Swaps in a minibinder against a Sphaerisporangium HTH merR-type domain-containing protein

The target is an HTH merR-type domain-containing protein from Sphaerisporangium, possibly a single domain of it.

Target sequence: MTRGAKAVVEATGVPRTTLMRWVEEGLLQPRPRGRGTPQEWPAAEVAIAVLLARLVAAGMHTAPAAAVARTVVAFGLDEVELGQGLTLKIAPPPI

Starting binder: MKEVDFYAGKNDKELNEFELKLRNKGFEIEVDKDKYRIKAKVSEEQKKSFPEVLAELFSKFFFA

Here is the predicted structure of the unmutated complex.
């Protein structure tokens, strides 16, 4: 199932302008490279967007947050190592 | 093997630093110098350690 941008704004809790900026910067890729047709968001990309928003809210800068979020979703991780003996546990999103 | 695509800095110096560090750690990458992006090919064996590499690459900007 794919989602429209409005549903993703609601799921992430970020302003629409912020979400669109992330798409424009290539941090999120709702369709191959964000073409000018109406946006469709695969479930995986919605999960990436939600996790990106969670990481940014926790204080991570957007570029590293997007890279971490994409890695986590791509491999289905429930934790990530940050170095320096630190591990970030990531709960899966609610069903 | 999966691809992780990300911004790799704001200028040529930072992009080169990202490229060198990733290559030194043994990742296969594709660099887009026009957009300052790197696409890293990450294996199942590397999946848990890759975020640690990201934390090292973004150390100045990982947290505000």
């Amino acid at each position: 199932m794919t989602r429209g941008a409005k549903a993703v704004v609601e799921a992430t809790g970020v302003p629409r302008t912020t979400l669109m900026r992330w798409v424009e910067e290539g941090l999120l890729q709702p369709r191959p490279r964000g073409r000018g047709t109406p946006q469709e968001w695969p479930a995986a990309e919605v999960a990436i967007a939600v996790l990106l928003a969670r990481l940014v809210a926790a204080g991570m800068h957007t570029a590293p947050a997007a890279a971490v979020a994409r890695t986590v979703v791509a491999f289905g991780l429930d934790e990530v190592e940050l170095g320096q003996g630190l591990t970030l546990k990531i709960a899966p999103p609610p069903i | 093997m999966k691809e992780v695509d990300f911004y790799a800095g704001k200028n040529d110096k930072e992009l080169n630093e990202f490229e060198l560090k990733l290559r030194n750690k043994g990742f296969e990458i594709e660099v887009d110098k026009d957009k300052y992006r790197i696409k890293a090919k990450v294996s199942e064996e590397q999946k848990k350690s890759f975020p640690e590499v990201l934390a090292e690459l973004f150390s100045k900007f990982f947290f505000a």

None of these binders has been made or assayed, and every structure and binding effect here is a prediction.

The first step puts valine in place of Ala55, a residue in the binder's second helix that rests against the target's Leu82. With this swap, binding is likely to be better. Val55 meets the same leucine, and the binder's Lys48 gains a salt bridge to target Glu79 and a backbone hydrogen bond to Glu81. The larger nonpolar side chain probably fits more snugly and may help seat the helix along that target strand. This variant becomes the parent sequence, the best so far and the base for further swaps.

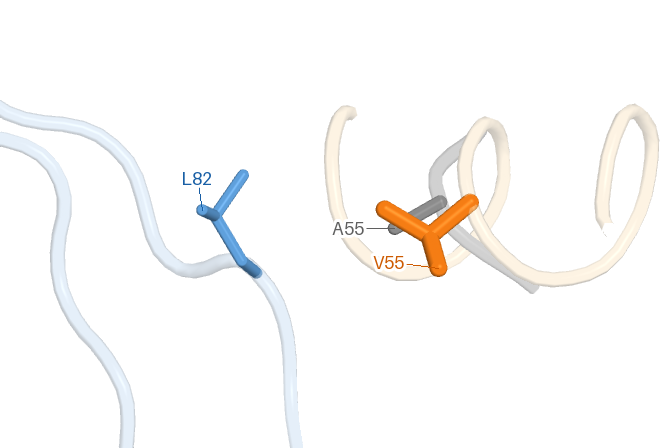
Valine in place of Ala55 beside target Leu82, with the old side chain gray, the new one orange and target residues blue. Only one of the repeated predictions is pictured each time, with dashes for its possible hydrogen bonds; the text goes by what most predictions agree on, which may be fewer bonds.

Next comes tryptophan in place of Leu54, which lies in the same helix against the target's Ala67 and Val68. Predicted affinity is far lower than that of the parent sequence. The variant cannot be placed reliably on the target, so its contacts are unknown. An indole ring is plausibly too bulky where the two helices meet. Leu54 stays.

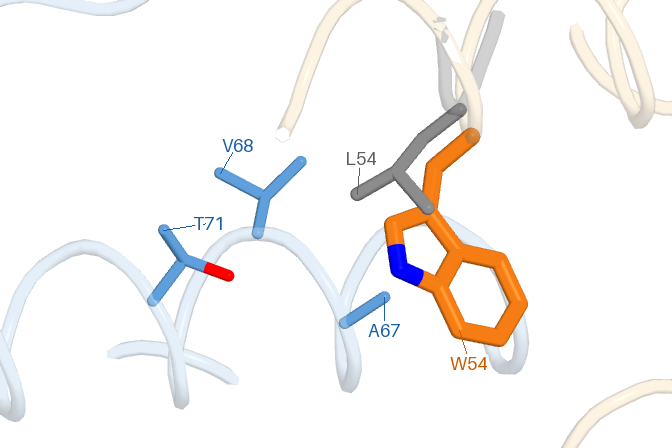
Tryptophan in place of Leu54, with target Ala67, Val68 and Thr71.

The third step combines tryptophan in place of Tyr7 with tyrosine in place of Phe50. Tyr7, on the binder's first strand, grazes the target's Leu27 and Ala63, while Phe50, in the second helix, leans on target Thr71. The pair is likely a setback. Trp7 only skims target Glu25 through Leu27, and Tyr50 still meets Thr71. The binder's Lys48 loses its backbone bond and Leu54 leaves target Val68. The added bulk may nudge the helix, though either swap could be responsible, and neither is kept.

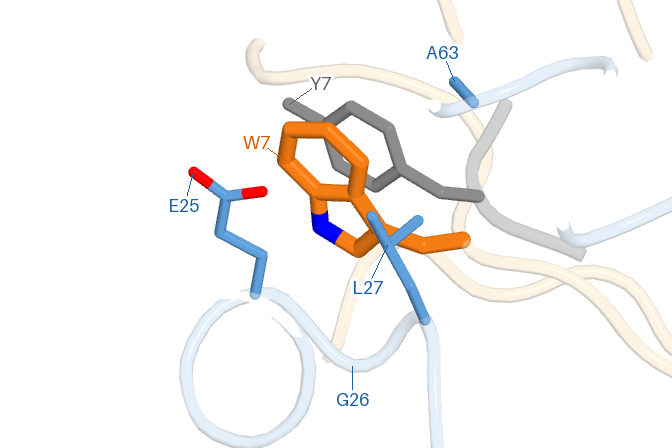
Tryptophan in place of Tyr7, with target Glu25, Gly26, Leu27 and Ala63.

Isoleucine in place of Val4 alters a first-strand residue in light contact with the target's Ala67, Arg70, Thr71 and Phe75. The variant's predicted binding parallels that of the parent sequence. Ile4 brushes the same residues and also Ala74, so the extra carbon seems to be tolerated without adding a firm contact. Val4 stays.

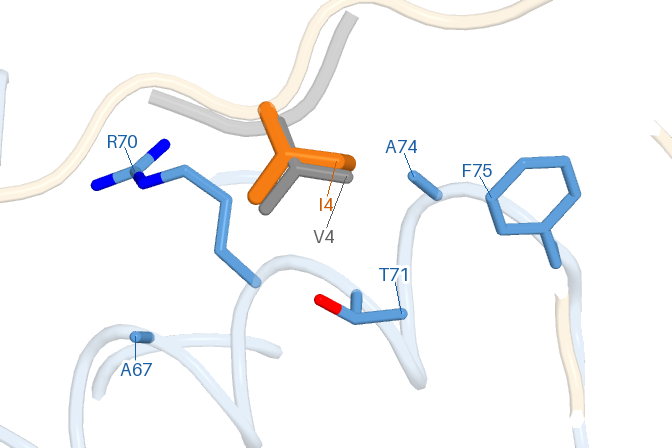
Isoleucine in place of Val4, with target Ala67, Arg70, Thr71, Ala74 and Phe75.

The next step pairs valine in place of Leu54 with threonine in place of Phe61. The leucine sits against the target's Ala67 and Val68, and the phenylalanine, in the binder's C-terminal loop, grazes target His61 and Pro64. Against the target, these swaps are predicted to make a worse binder. Val54 only brushes Pro64 and Ala67, and Thr61 holds no lasting contact. The binder's Phe62 also loses target Met60 and its backbone bond to His61. Shrinking both side chains probably leaves this nonpolar surface less well covered. Both swaps are dropped.

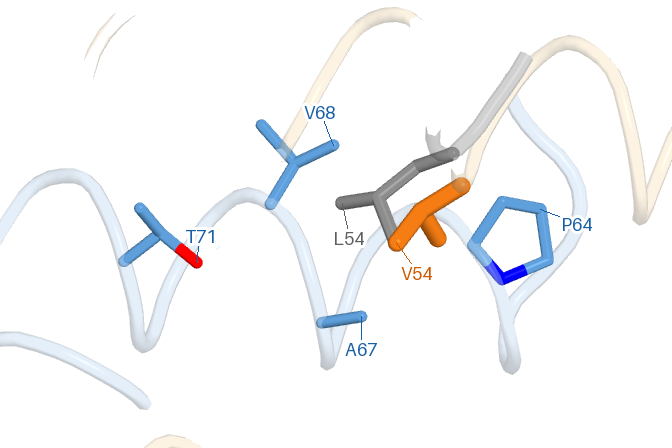
Valine in place of Leu54, with target Pro64, Ala67, Val68 and Thr71.

Glutamate in place of Ala64 changes the binder's last residue, whose backbone hydrogen-bonds to that of target Gly59. After this swap, the binder likely binds as before. Glu64 has no stable contact, and other contacts are both gained and lost. A mobile chain end can presumably leave the new charge in water at little cost. The parent sequence is unchanged.

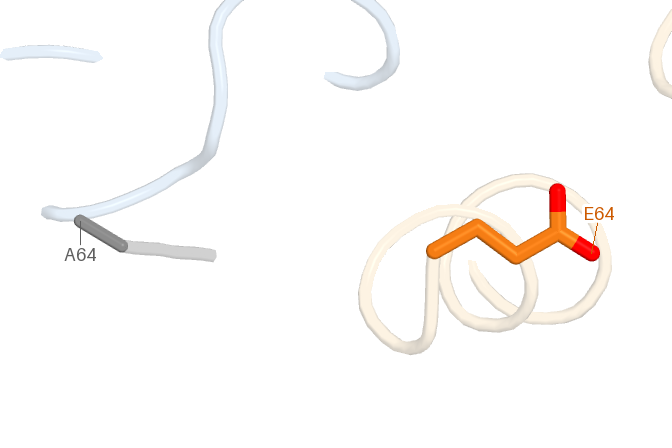
Glutamate in place of Ala64, with the old binder laid onto the new pose and no target residue near enough to draw.

Glutamine in place of Lys2 comes together with alanine in place of Phe63. Lys2 lies against the target's Ala74 and Phe75 and hydrogen-bonds to the Ala74 backbone. Phe63 covers target Met60 and makes a backbone-mediated bond with His61. With both swaps made, binding is likely to be poorer. Gln2 retains only Phe75, Ala63 in the binder loses steady contact, and the binder's Lys48 gives up its backbone bond. Weaker holds at both ends of the chain may outweigh the new packing by the binder's Val4 and Tyr7. Neither swap carries forward.

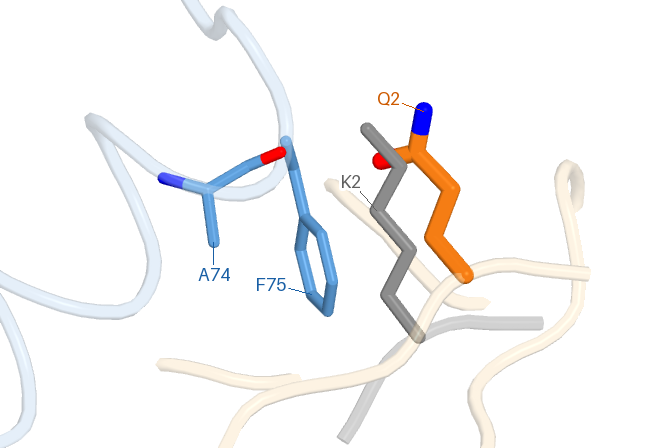
Glutamine in place of Lys2, with target Ala74 and Phe75.

The eighth step tries arginine in place of Phe58 and valine in place of Phe62. In the binder's C-terminal loop, Phe58 covers the target's Ala63 and Pro64, while Phe62 meets Met60, Pro64 and Val68 and pairs its backbone with His61. Predicted affinity falls far below that of the parent sequence, and no dependable complex emerges. Trading two aromatic rings for a charge and a short branch probably strips this greasy patch of its partners. Both phenylalanines stay.

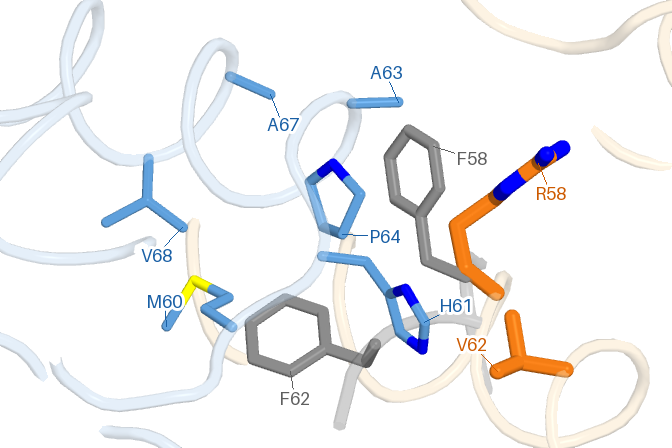
Arginine in place of Phe58 and valine in place of Phe62, laid onto the earlier design's pose, with target Met60, His61, Ala63, Pro64, Ala67 and Val68.

Next are tryptophan in place of Asp5 and glycine in place of Lys47. Asp5, on the first strand, grazes the target's Gln29 and Arg70, and Lys47, in the second helix, rests on target Phe75 and Leu77. The combination is likely an improvement. Trp5 now lies firmly against Gln29 and Arg70, whereas Gly47 only skims Thr71, Phe75 and Leu77. The binder's Val4 settles onto target Thr71, and Lys48 onto Glu81. An indole offers a broad face to long polar side chains, and glycine may let the helix sit closer, but their shares cannot be separated. Both swaps enter the parent sequence.

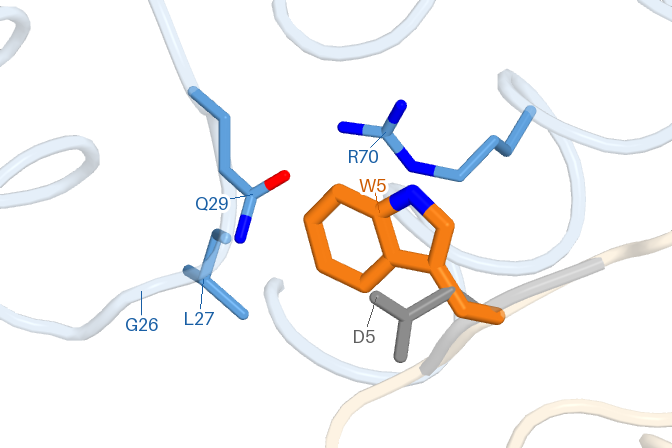
Tryptophan in place of Asp5, with target Gly26, Leu27, Gln29 and Arg70.

The following step has aspartate in place of Glu44 and tyrosine in place of Gly47, both in the second helix. Glu44 lies against the target's Phe75, and Gly47 passes lightly by Thr71, Phe75 and Leu77. In predicted binding, the variant badly underperforms the parent sequence, and its position on the target is uncertain. Tyrosine may crowd the gap, and aspartate has less carbon chain to offer the Phe75 ring. Neither is retained.

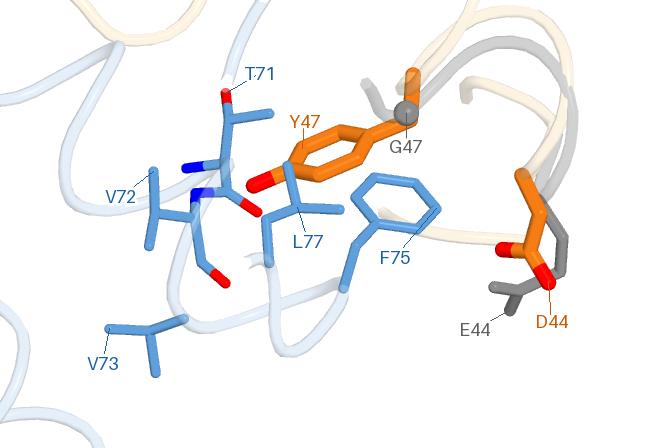
Tyrosine in place of Gly47 and aspartate in place of Glu44, laid onto the earlier design's pose, with target Thr71, Phe75 and Leu77 among the residues drawn.

Arginine in place of Glu44 is then tried with methionine in place of Leu54. The old residues contact the target's Phe75 and its Ala67 and Val68, respectively. The swaps are expected to make a much worse binder. Arg44 only grazes Phe75, and Met54 keeps Ala67 but misses Val68. Leucine's branched shape may suit this spot better than a flexible chain, although these modest changes do not fully explain so large a drop. The parent sequence stands.

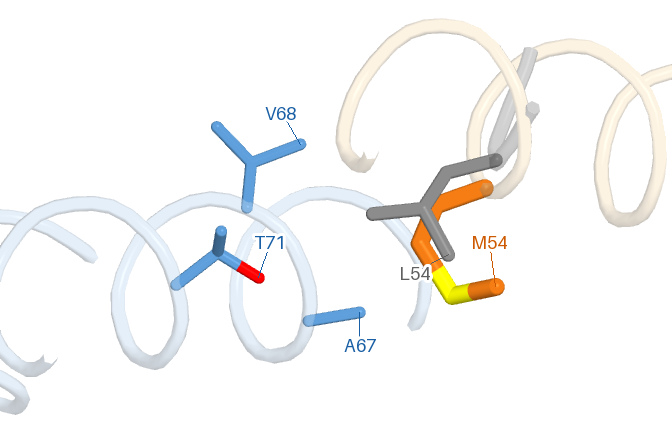
Methionine in place of Leu54, with target Ala67, Val68 and Thr71.

The twelfth step takes aspartate in place of Lys48 and glutamate in place of Phe58. Lys48 lies along the target's Glu79 and Glu81, with a salt bridge to the former and a backbone bond to the latter, and Phe58 covers target Ala63 and Pro64. After these swaps, the binder likely binds far more loosely. No trustworthy pose is found. Asp48 would face like charges and Glu58 a nonpolar surface, and either could be costly. Both are discarded.

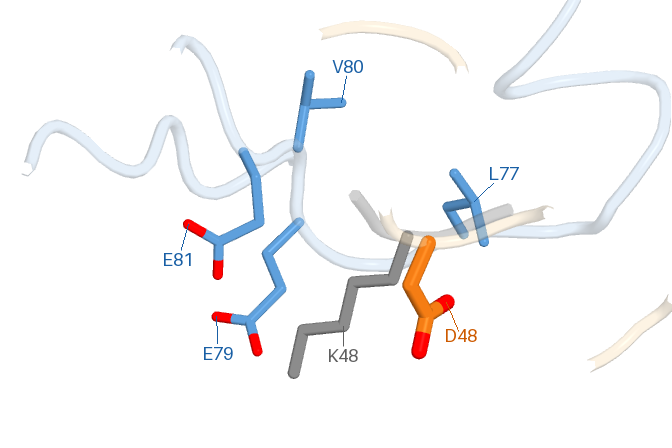
Aspartate in place of Lys48, with target Leu77, Glu79, Val80 and Glu81.

Arginine in place of Tyr7 is paired with valine in place of Phe58. Tyr7 by now rests on the target's Leu27, and Phe58 on Ala63 and Pro64. If both swaps are made, binding is likely to be much poorer. Arg7 keeps Leu27 and adds a hydrogen bond to the backbone of target Glu25. Val58 reaches only Pro64, and the binder's Leu54 and Phe62 both leave target Val68. The pattern suggests a loosened nonpolar cluster around position 58, though that swap is not tested alone. Neither is kept.

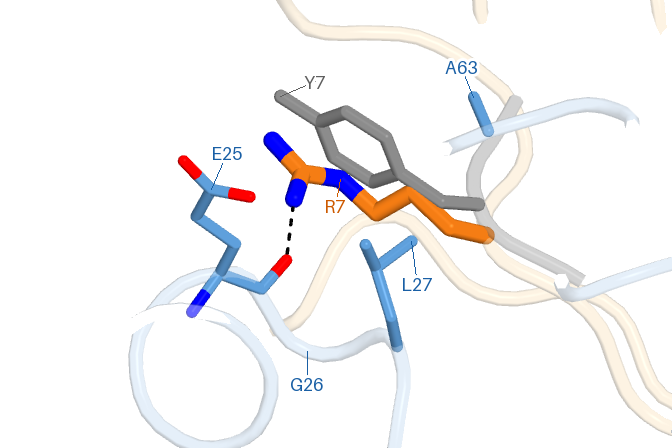
Arginine in place of Tyr7, with target Glu25, Gly26, Leu27 and Ala63.

Next come threonine in place of Ser43 and asparagine in place of Ser49. Ser43, just before the second helix, brushes the target's Phe75, and Ser49, within that helix, brushes Glu81. Predicted affinity is lower than for the parent sequence. The new residues make the same faint contacts, but the binder's Lys48 loses its salt bridge to target Glu79 and its backbone bond to Glu81. The effect may be indirect, through a shift of the helix. Both serines stay.

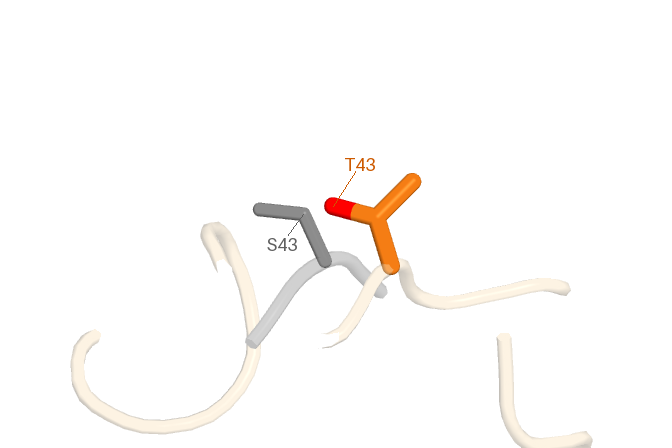
Threonine in place of Ser43, with no target residue near enough to draw.

Arginine in place of Val4 is combined with glutamine in place of Phe61. Val4 sits against the target's Thr71, and Phe61 lightly meets target His61 and Pro64. This is likely a major setback. The modelled complex is too uncertain to read for contacts. Arg4 would bring a long, charged chain into close quarters near target Arg70, and Gln61 would remove a ring from the nonpolar loop, so either may contribute. The parent sequence is unchanged.

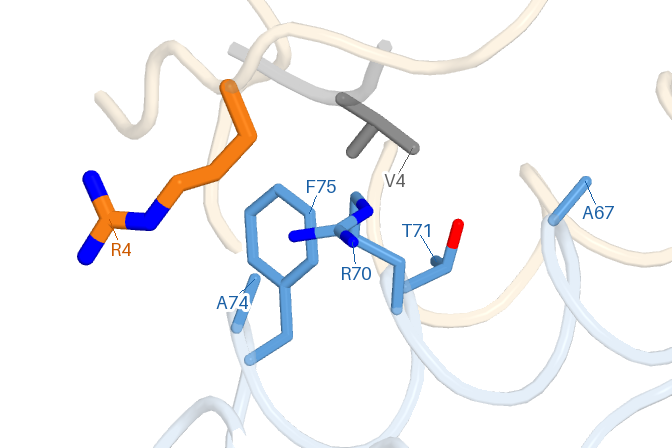
Arginine in place of Val4, with target Ala67, Arg70, Thr71, Ala74 and Phe75.

The sixteenth step brings lysine in place of Tyr7 and proline in place of Ser43. Tyr7 contacts the target's Leu27, and Ser43 grazes Phe75. The variant's predicted binding outperforms that of the parent sequence. Lys7 keeps Leu27 and hydrogen-bonds to the Glu25 backbone, while Pro43 still only grazes Phe75. The binder's Trp5 gains a backbone-mediated bond with target Arg70, Phe58 reaches Ala67 and Lys60 meets His61, although Lys2 and Phe62 lose some contacts. Proline may steady the start of the helix, and lysine offers both a carbon chain and a hydrogen-bond donor. Arginine made the same contacts in a variant predicted to be much weaker, so that bond alone does not ensure a gain. Both swaps join the parent sequence.

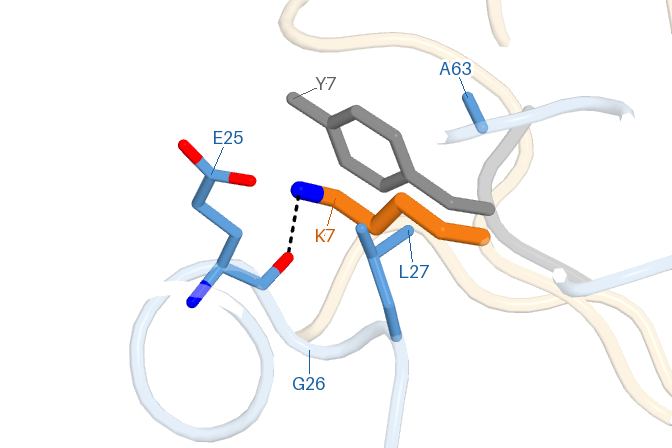
Lysine in place of Tyr7, with target Glu25, Gly26, Leu27 and Ala63.

Methionine in place of Phe58 is tried with aspartate in place of Phe62. Phe58 now spans the target's Ala63, Pro64 and Ala67, and Phe62 covers Met60 with a backbone-mediated bond to His61. The pair is predicted to make a worse binder. Met58 preserves the contacts of the ring it replaces, but Asp62 holds none steadily. The binder's Phe6, Leu54 and Lys60 also lose target Ala67, Val68 and His61, respectively. A carboxylate is probably a poor partner for Met60, though methionine may share the cost. Both are dropped.

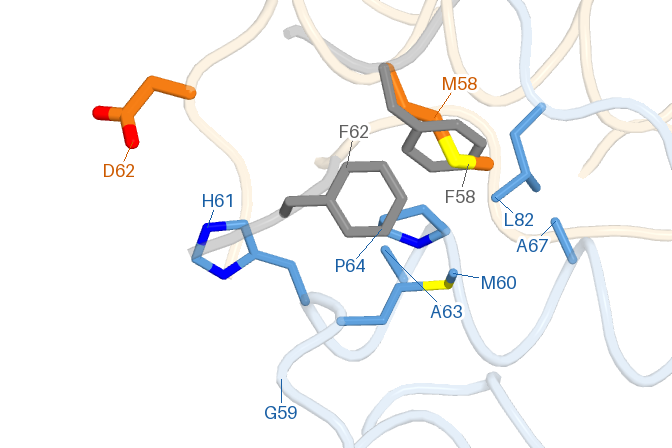
Methionine in place of Phe58 and aspartate in place of Phe62, with target Met60, His61, Ala63, Pro64 and Ala67 among the residues drawn.

Tyrosine in place of Trp5 comes with tryptophan in place of Phe58. Trp5 lies against the target's Gln29 and Arg70, and Phe58 against Ala63, Pro64 and Ala67. After these swaps, the binder likely binds much more loosely, and it cannot be positioned with confidence. Aromatic character alone seems insufficient, perhaps because tyrosine covers less at position 5 or tryptophan overfills position 58. Neither carries forward.

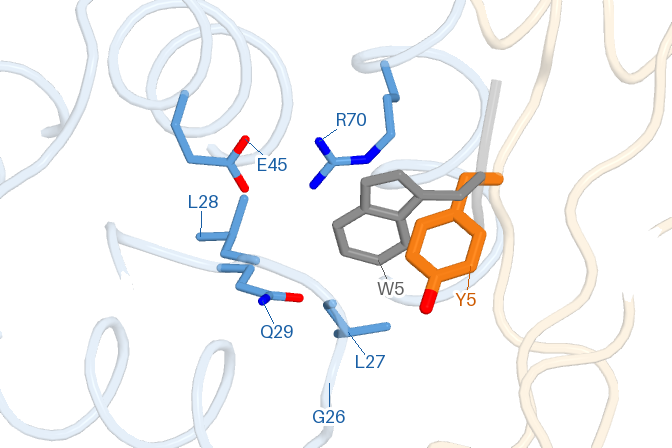
Tyrosine in place of Trp5, laid onto the earlier design's pose, with target Gln29 and Arg70 among the residues drawn.

The best design overall is the parent sequence from the sixteenth step, carrying Trp5, Lys7, Pro43, Gly47 and Val55. It is predicted to bind far better than the starting binder, with a confidently modelled interface.

Final binder: MKEVWFKAGKNDKELNEFELKLRNKGFEIEVDKDKYRIKAKVPEEQGKSFPEVLVELFSKFFFA

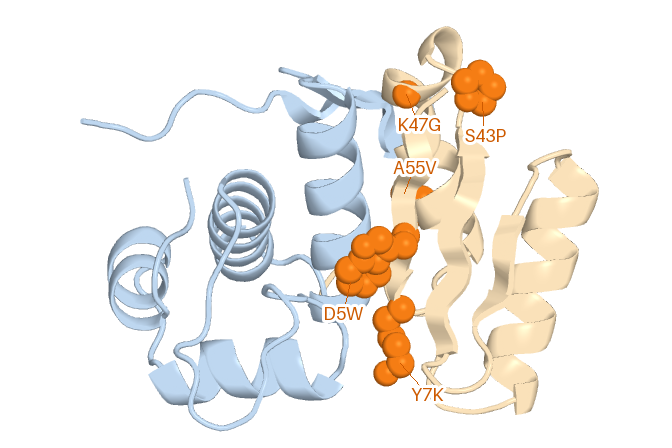
The whole final complex, with the target pale blue, the binder pale orange and the side chains that differ from the start as orange spheres.

The predictions favor well-sized nonpolar side chains over the target surface from Met60 to Phe75. The binder's Leu54 meets target Ala67 and Val68, Phe58 covers Ala63, Pro64 and Ala67, and Phe61, Phe62 and Phe63 gather around target Gly59 to His61 with both ring contacts and backbone bonds. The binder's Val4, Phe50 and Pro51 surround target Thr71, and its Val42 and Glu44 flank Phe75. Every variant that replaces Leu54 or Phe58 is predicted to be weaker, though only tryptophan at 54 is tested alone.

Along the target's Glu79 to Leu82 strand, the predictions favor valine over alanine at binder position 55 and a lysine at 48 facing the glutamates. On the binder's first strand, they favor tryptophan at 5 against target Gln29 and Arg70, and lysine at 7 by Glu25 and Leu27. These arrive paired with Gly47 and Pro43, respectively, so the support is for the pairs. Isoleucine at binder position 4 and glutamate at 64 appear neutral. The predictions argue against extra bulk at 47 or 54, an acid at 48, and small or charged replacements for the loop phenylalanines.